Designing an antibody Fv against sirohydrochlorin ferrochelatase

An isoleucine on a surface helix was the most distinctive residue of this site, a hydrophobic side chain with several acidic ones nearby. It belonged to the target, sirohydrochlorin ferrochelatase from Gammaproteobacteria. The binder was an antibody Fv with a heavy chain (HC) and a light chain (LC), each numbered sequentially. All structures and changes in binding described here were computed, and none was checked by measurement.

Target sequence: MKSLLLVAHGSRRAESNIEIATLAARLADKASGEYDIVEHAFLELADPLIPDGIERCIAKGATSVQVIPYFLARGTHVADDIPEQVAIKQAEYPDMDIRITRYLGTSDEMVDVLLTLAR

Starting design: VH: EVQLVESGGGLVQPGGSLRLSCAASGFNEGVNNYHWVRQAPGKGLEWVASIDLRDGSTSYADSVKGRFTISADTSKNTAYLQMNSLRAEDTAVYYCARSVRRVLLYWGQGTLVTVSS VL: DIQMTQSPSSLSASVGDRVTITCRASQSIFNRLAWYQQKPGKAPKLLIYSGLSLFSGVPSRFSGSRSGTDFTLTISSLQPEDFATYYCQQSDDDPITFGQGTKVEIK

The predicted pose of the binder on its target:
Amino acid sequence: MKSLLLVAHGSRRAESNIEIATLAARLADKASGEYDIVEHAFLELADPLIPDGIERCIAKGATSVQVIPYFLARGTHVADDIPEQVAIKQAEYPDMDIRITRYLGTSDEMVDVLLTLAR
Amino acid sequence: EVQLVESGGGLVQPGGSLRLSCAASGFNEGVNNYHWVRQAPGKGLEWVASIDLRDGSTSYADSVKGRFTISADTSKNTAYLQMNSLRAEDTAVYYCARSVRRVLLYWGQGTLVTVSS
Amino acid sequence: DIQMTQSPSSLSASVGDRVTITCRASQSIFNRLAWYQQKPGKAPKLLIYSGLSLFSGVPSRFSGSRSGTDFTLTISSLQPEDFATYYCQQSDDDPITFGQGTKVEIK
Repeated sequence: MKSLLLVAHGSRRAESNIEIATLAARLADKASGEYDIVEHAFLELADPLIPDGIERCIAKGATSVQVIPYFLARGTHVADDIPEQVAIKQAEYPDMDIRITRYLGTSDEMVDVLLTLAR
Repeated sequence: EVQLVESGGGLVQPGGSLRLSCAASGFNEGVNNYHWVRQAPGKGLEWVASIDLRDGSTSYADSVKGRFTISADTSKNTAYLQMNSLRAEDTAVYYCARSVRRVLLYWGQGTLVTVSS
Repeated sequence: DIQMTQSPSSLSASVGDRVTITCRASQSIFNRLAWYQQKPGKAPKLLIYSGLSLFSGVPSRFSGSRSGTDFTLTISSLQPEDFATYYCQQSDDDPITFGQGTKVEIK
């Protein structure tokens, strides 16, 4: 089974974390038939943390996990922290296919999204 | 199964040399670094040296610079610590560890180095 | 160099007690901190990485937390097998540095 893990920074503001969880649910609906499992996780400040989010995918029967960084720019979290936590989890599950996609900010559609918002 | 087995420890006189080995098995590609960490009797942990297998870069604690050399032979899955000009304060158990970045995921059982007249 | 100041140096506790160990970094390291357990005569073992995350096989009674540069390891209900020395280690930058250790003794 294929899985997606939507990853955000996390926030002390519960509303922000609910927005991410809601987005993950919408992603699950849209990805139906292509991905069997869609979860979300946070780098800090909210549960589940990234390693726990990966574990949830595995526990639901995932044979692959694609981690999607919900970040607009490449800071140390995208460059360092997320790759580190994913690599540690990959070391714990050497037969699992755990990958990190391009982060949201590099999407080819980003300019169109911004123009849509301006209109 | 992940394994790290250190060897080469023993008794050596001050000014002498010793070469430690760390044989590794079962590691995936994401675990790129070897480290040596030592522990003097009754004392805490002290990092000694690191090598990054991706680019061969090395780093050393100030206390061992110029005397110790870390190296790796990827064909044998083995790292080494060449220790020269040994001093009494180098007496310790030497642990090999492997890491993702600077997180030391796996440790060997250690090999004792005693530097004494 | 990033210095790690760990406290206490030792403590005694009874089985079932809640135990806390603290570690302060000399500068901001985000969550880039690991906790290790070392039993007498044995190698250290990783317990927690990234300040908060349990490594594989670690019992859930262990947890980590962070407030700024202050990190805490908590054992929610101490067990006989938890008699050990605990070390924090910053994983942010070279050189790798450890706290001085905390010896936990069972009463």

In the starting model, that isoleucine, target I88, was surrounded by HC V100, V103 and L105 and by LC Y49 and F55. Binder arginines paired with the target's E44, D80, D81 and E84. Each round tested one or more swaps on the parent sequence, meaning the best design up to that point.

Round 1. For LC Y49I, the prediction was much weaker binding. The tyrosine, a framework residue just before CDR-L2, had rested against target P51 and I88. With isoleucine there, the complex could not be modelled reliably, so the new contacts were unknown. Isoleucine is hydrophobic too, but it is shorter and branched, and it probably could not span the two target residues as the flat ring had.

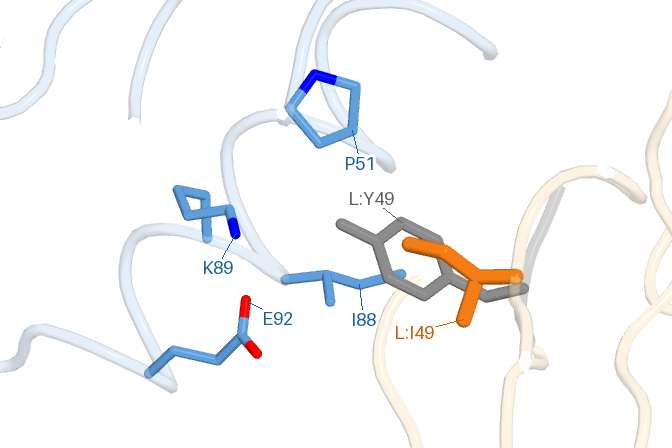
LC Y49I laid onto the parent's pose near target P51, I88, K89 and E92, with the old side chain in gray, the new one in orange and target residues in blue. In every panel, a dashed line is a polar contact in that particular model; the discussion ignores those that don't recur across predictions.

Round 2. Introduced into this binder, HC R101A was a large setback for predicted binding. The arginine, in CDR-H3, had lain against target D80 and E84 and formed salt bridges with both. The alanine variant gave no dependable binding geometry. Those two acids sit about one helical turn apart, an arrangement that suits a long, positively charged side chain, and a methyl group offers neither the reach nor the charge.

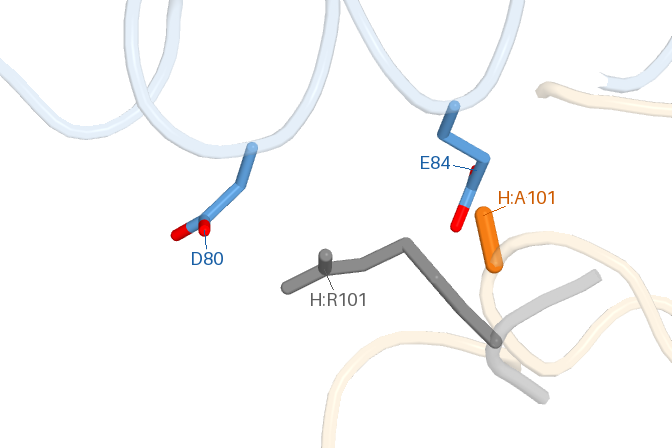
HC R101A laid onto the parent's pose, with target D80 and E84.

Round 3. With LC S50N, modelled binding deteriorated sharply against the parent sequence. This CDR-L2 serine had touched target Q85 and hydrogen-bonded to it. Asparagine kept a hydrogen bond to Q85 and leaned on target L49, while new hydrogen bonds joined LC Y49 to target E92 and LC S53 to target D52. However, HC R101 lost its hold on target D80, and HC L105 left target I88. The larger side chain seems to have shifted the binder, trading central contacts for less useful ones.

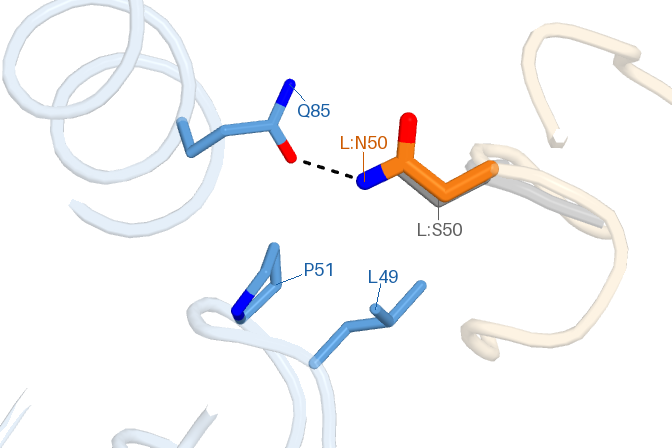
LC S50N with the parent laid onto the new pose, near target L49, P51 and Q85.

Round 4. The LC F30L variant showed poorer predicted binding. The phenylalanine, in CDR-L1, had nestled among target L43, E44, H77 and D81, where a loop meets a helix. Leucine gave up these contacts and only grazed target T76. Hydrophobicity alone was apparently not enough, and the breadth of the ring probably let it cover both parts of the target.

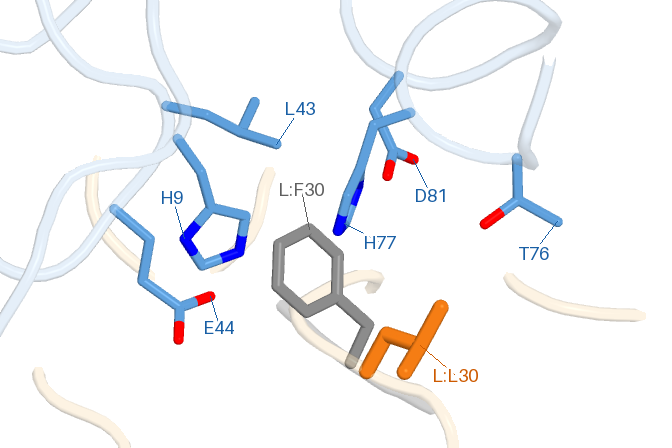
LC F30L among target H9, L43, E44, T76, H77 and D81.

Round 5. For HC R101G, the computed verdict was a large loss of binding. In place of the arginine's salt bridges to target D80 and E84, glycine left only a faint contact with E84. It may also have loosened CDR-H3, but alanine had fared badly as well, so the missing arginine side chain was the simpler explanation for both results.

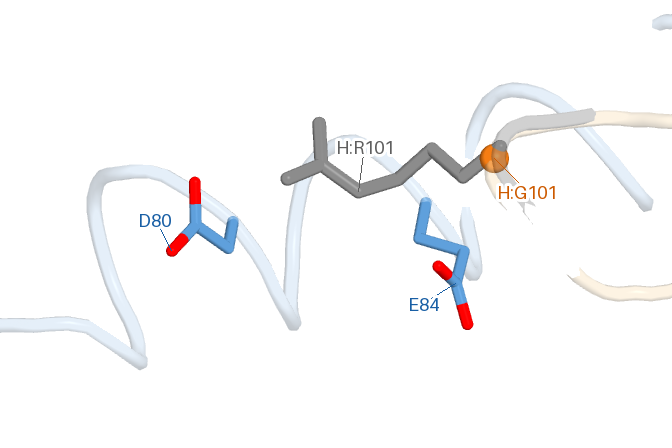
HC R101G beside target D80 and E84.

Round 6. Placed in CDR-H1, HC N33G was an improvement for predicted binding, and it entered the parent sequence. Neither the asparagine nor the glycine made a lasting contact with the target, so the contacts did not explain the gain. Glycine allows backbone angles that are difficult for other residues and might have helped the loop settle, but that remained a conjecture.

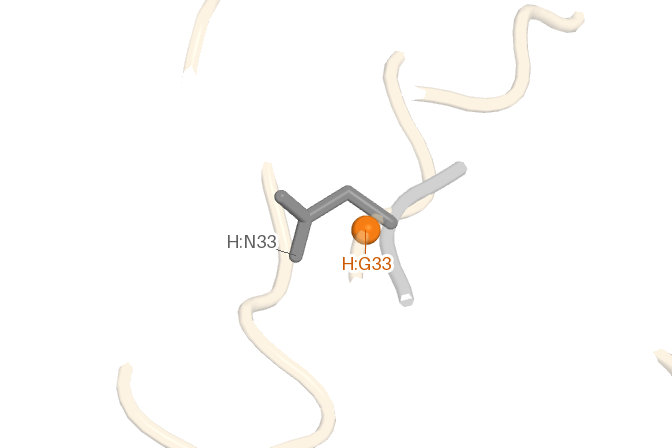
HC N33G, with no target residue close enough to be drawn.

Round 7. With LC S91T, modelled binding held about steady, and the parent sequence stayed as it was. This CDR-L3 position did not consistently engage the target as either serine or threonine. The swap kept the hydroxyl and added a methyl group, for which there appeared to be room but no use.

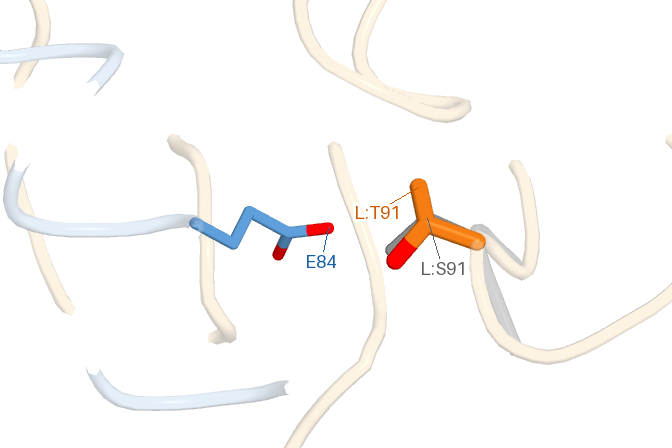
LC S91T near target E84.

Round 8. The LC F30L/Y49H/F55L variant showed far poorer predicted binding. Leucine at LC 30 lost the phenylalanine's contacts with target L43, E44, H77 and D81. Histidine at LC 49 still met target I88 but no longer P51, and leucine at LC 55, in CDR-L2, still met target E92 but no longer I88. Elsewhere, HC N28 lost its hydrogen bond to the backbone of target Q90, and LC S56 stopped resting against target E92. Each swap had replaced a large aromatic side chain with something smaller. F30L had been unfavorable alone in round 4, but the shares of the other two could not be separated.

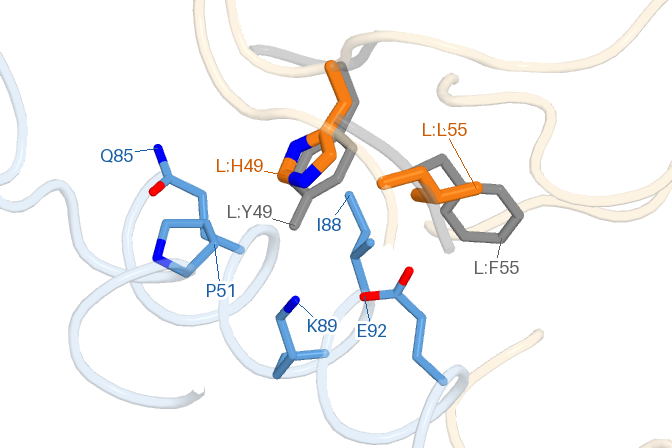
LC Y49H and F55L near target P51, Q85, I88, K89 and E92.

Round 9. For LC F55K, the prediction was a steep drop in binding. The phenylalanine had lain across target I88 and E92. A lysine might have been expected to pair with E92, yet it only brushed that residue and left I88. LC R32 gained a salt bridge to target E84, and HC Y106 a hydrogen bond to the backbone of target A91. Against that, HC N28 lost its bond to target Q90, HC V100 left target E84, and HC R101 packed less against target D80. Covering the isoleucine probably mattered more here than matching the nearby charge.

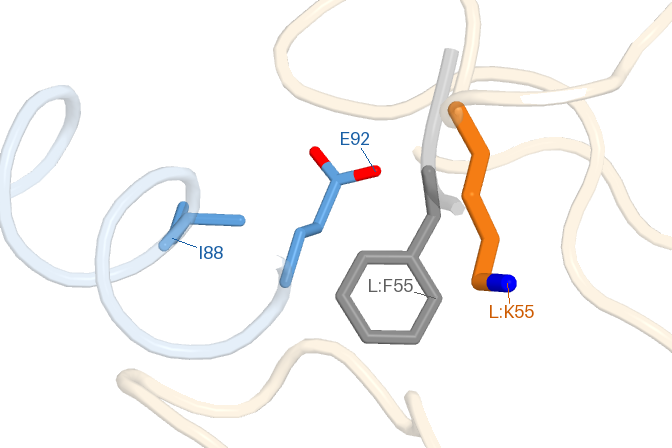
LC F55K beside target I88 and E92.

Round 10. Introduced into CDR-H1, HC G30S was a gain for predicted binding and was carried forward. The glycine had only skimmed target A87. Serine hydrogen-bonded to the backbone of target A87 and A91 and fitted against A87 and Q90. Near the end of a helix, backbone groups are often left with spare hydrogen-bonding capacity, and a small hydroxyl side chain can approach them closely. These new bonds were the likely source of the gain.

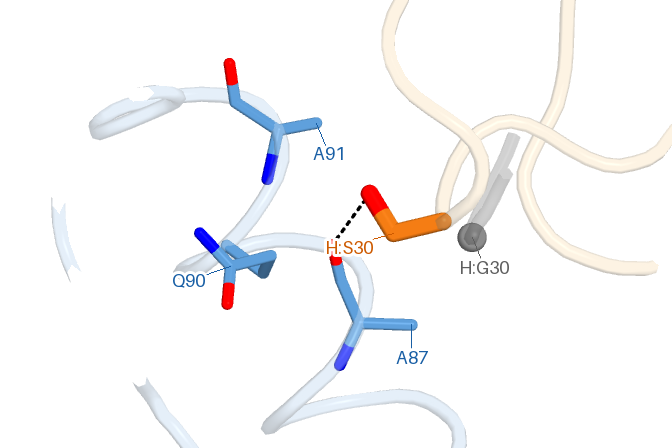
HC G30S beside target A87, Q90 and A91.

Round 11. With HC Y106D, computed binding fell far below that of the parent sequence. The tyrosine, at the end of CDR-H3, had made only a slight contact with target A91, and aspartate made none that persisted. The larger changes were in CDR-H1: HC N28 moved its backbone-directed hydrogen bond from target Q90 to A91, and HC S30 touched A91 but lost both its bond and its packing with target A87. The ring may have supported the neighboring loop, and an added negative charge may also have suited this acidic surface poorly.

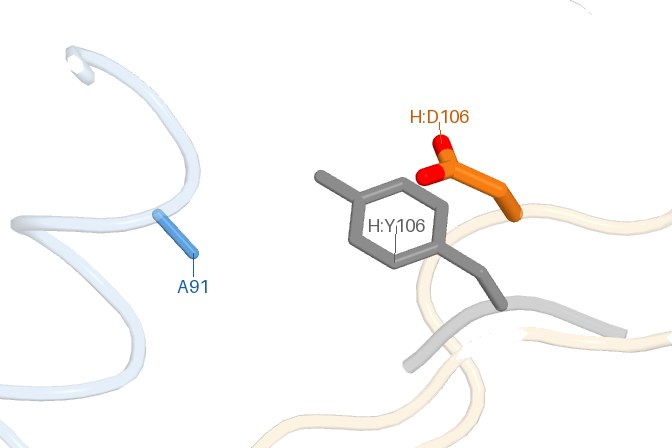
HC Y106D near target A91.

Round 12. The LC D93S variant showed essentially unchanged predicted binding and was not kept. Both side chains at this CDR-L3 position stayed clear of regular contact with the target. Removing a negative charge might seem helpful against an acidic site, but this one was presumably too far away to matter.

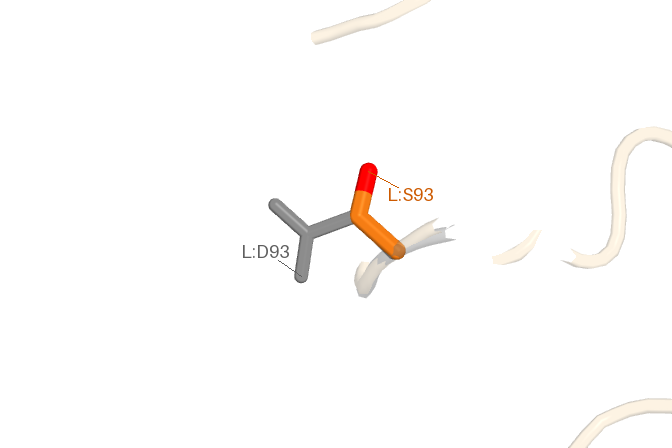
LC D93S, with no target residue close enough to be drawn.

Round 13. For HC E29P with LC L54R/S91T, the prediction was little change in binding, so the parent sequence stood. HC 29, in CDR-H1, was out of contact before and after. At LC 54, in CDR-L2, leucine had grazed target E92, and arginine formed no stable pairing with it. Threonine at LC 91 just reached target E84. All three positions lay at the margins, and S91T had already been neutral alone, although opposing effects of the other two could not be excluded.

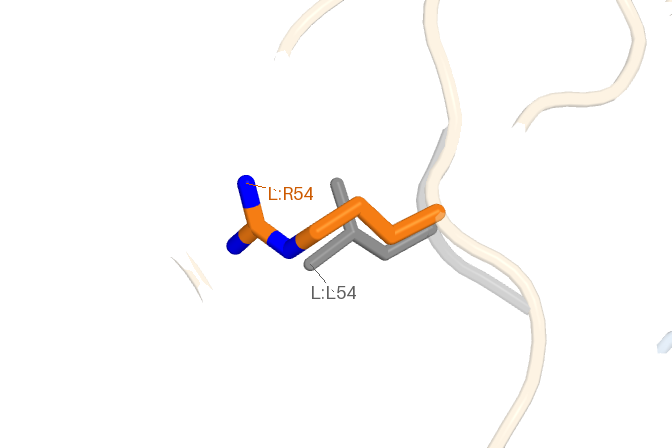
LC L54R, with no target residue close enough to be drawn.

Round 14. Introduced together, HC S99A and LC G51A/D92S were an improvement for predicted binding, and all three joined the parent sequence. They sat in CDR-H3, CDR-L2 and CDR-L3 respectively, and none had a persistent target contact before or after, which left the gain unexplained by contacts. The alanines might have steadied their loops, and the loss of the aspartate might have eased repulsion. No swap was tested alone, so none could take the credit.

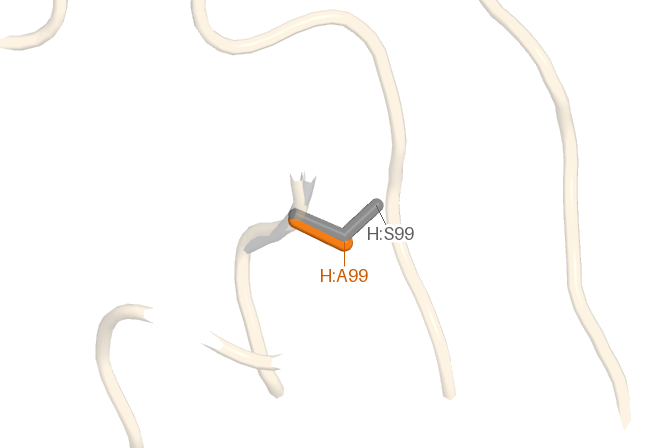
HC S99A, with no target residue close enough to be drawn.

Round 15. With LC S53L, modelled binding declined, and the swap was dropped. The serine, in CDR-L2, had touched target P51, whereas leucine reached target L49, P51 and Q85. Its neighbors gave way, however: LC Y49 lost target P51, LC S50 lost its packing against target Q85, and LC L52 lost target L49. The bulkier residue apparently took over surface that the binder had already been covering well.

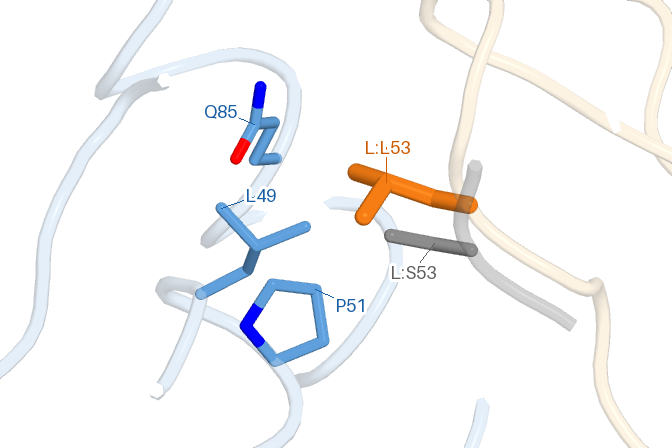
LC S53L beside target L49, P51 and Q85.

The best design overall was the one from round 14, carrying HC G30S/N33G/S99A and LC G51A/D92S. It was predicted to bind far better than the starting design, and its interface was modelled with confidence.

Final design: VH: EVQLVESGGGLVQPGGSLRLSCAASGFNESVNGYHWVRQAPGKGLEWVASIDLRDGSTSYADSVKGRFTISADTSKNTAYLQMNSLRAEDTAVYYCARAVRRVLLYWGQGTLVTVSS VL: DIQMTQSPSSLSASVGDRVTITCRASQSIFNRLAWYQQKPGKAPKLLIYSALSLFSGVPSRFSGSRSGTDFTLTISSLQPEDFATYYCQQSSDDPITFGQGTKVEIK

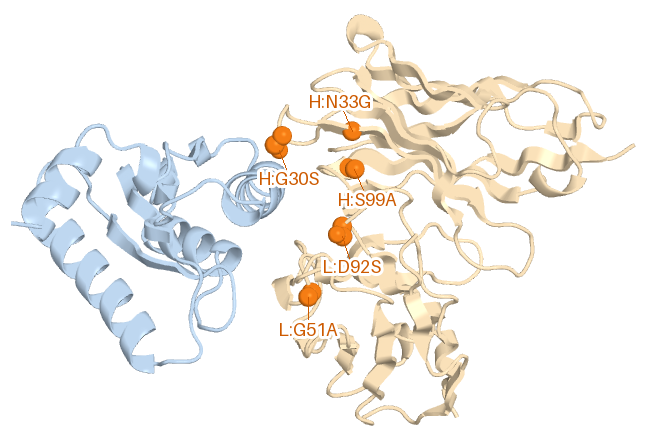
The whole final complex, with the target in pale blue, the binder in pale orange and the side chains that differ from the start as orange spheres.

For this target, the predictions favored a hydrophobic cover over target I88, with large aromatic rings at LC 49 and 55 alongside the untested aliphatic residues HC V100, V103 and L105. They favored another ring at LC 30, between target L43 and H77, and tyrosine over aspartate at HC 106. The acidic part of the site called for a long, positive side chain at HC 101, which in the final model lay against target D80 and formed a salt bridge with E84. LC R32 and R66, never varied, paired with target D81 and E44. At the end of the helix, the models favored small polar residues that bond to the target's backbone, above all serine at HC 30, next to HC N28. Away from direct contact, glycine at HC 33 and the combined swaps of round 14 helped for uncertain reasons. The predictions argued against shrinking the aromatic side chains, removing the arginine at HC 101, placing a charge at LC 55 or an acid at HC 106, and enlarging the serines at LC 50 and 53, where new contacts came at the expense of existing ones.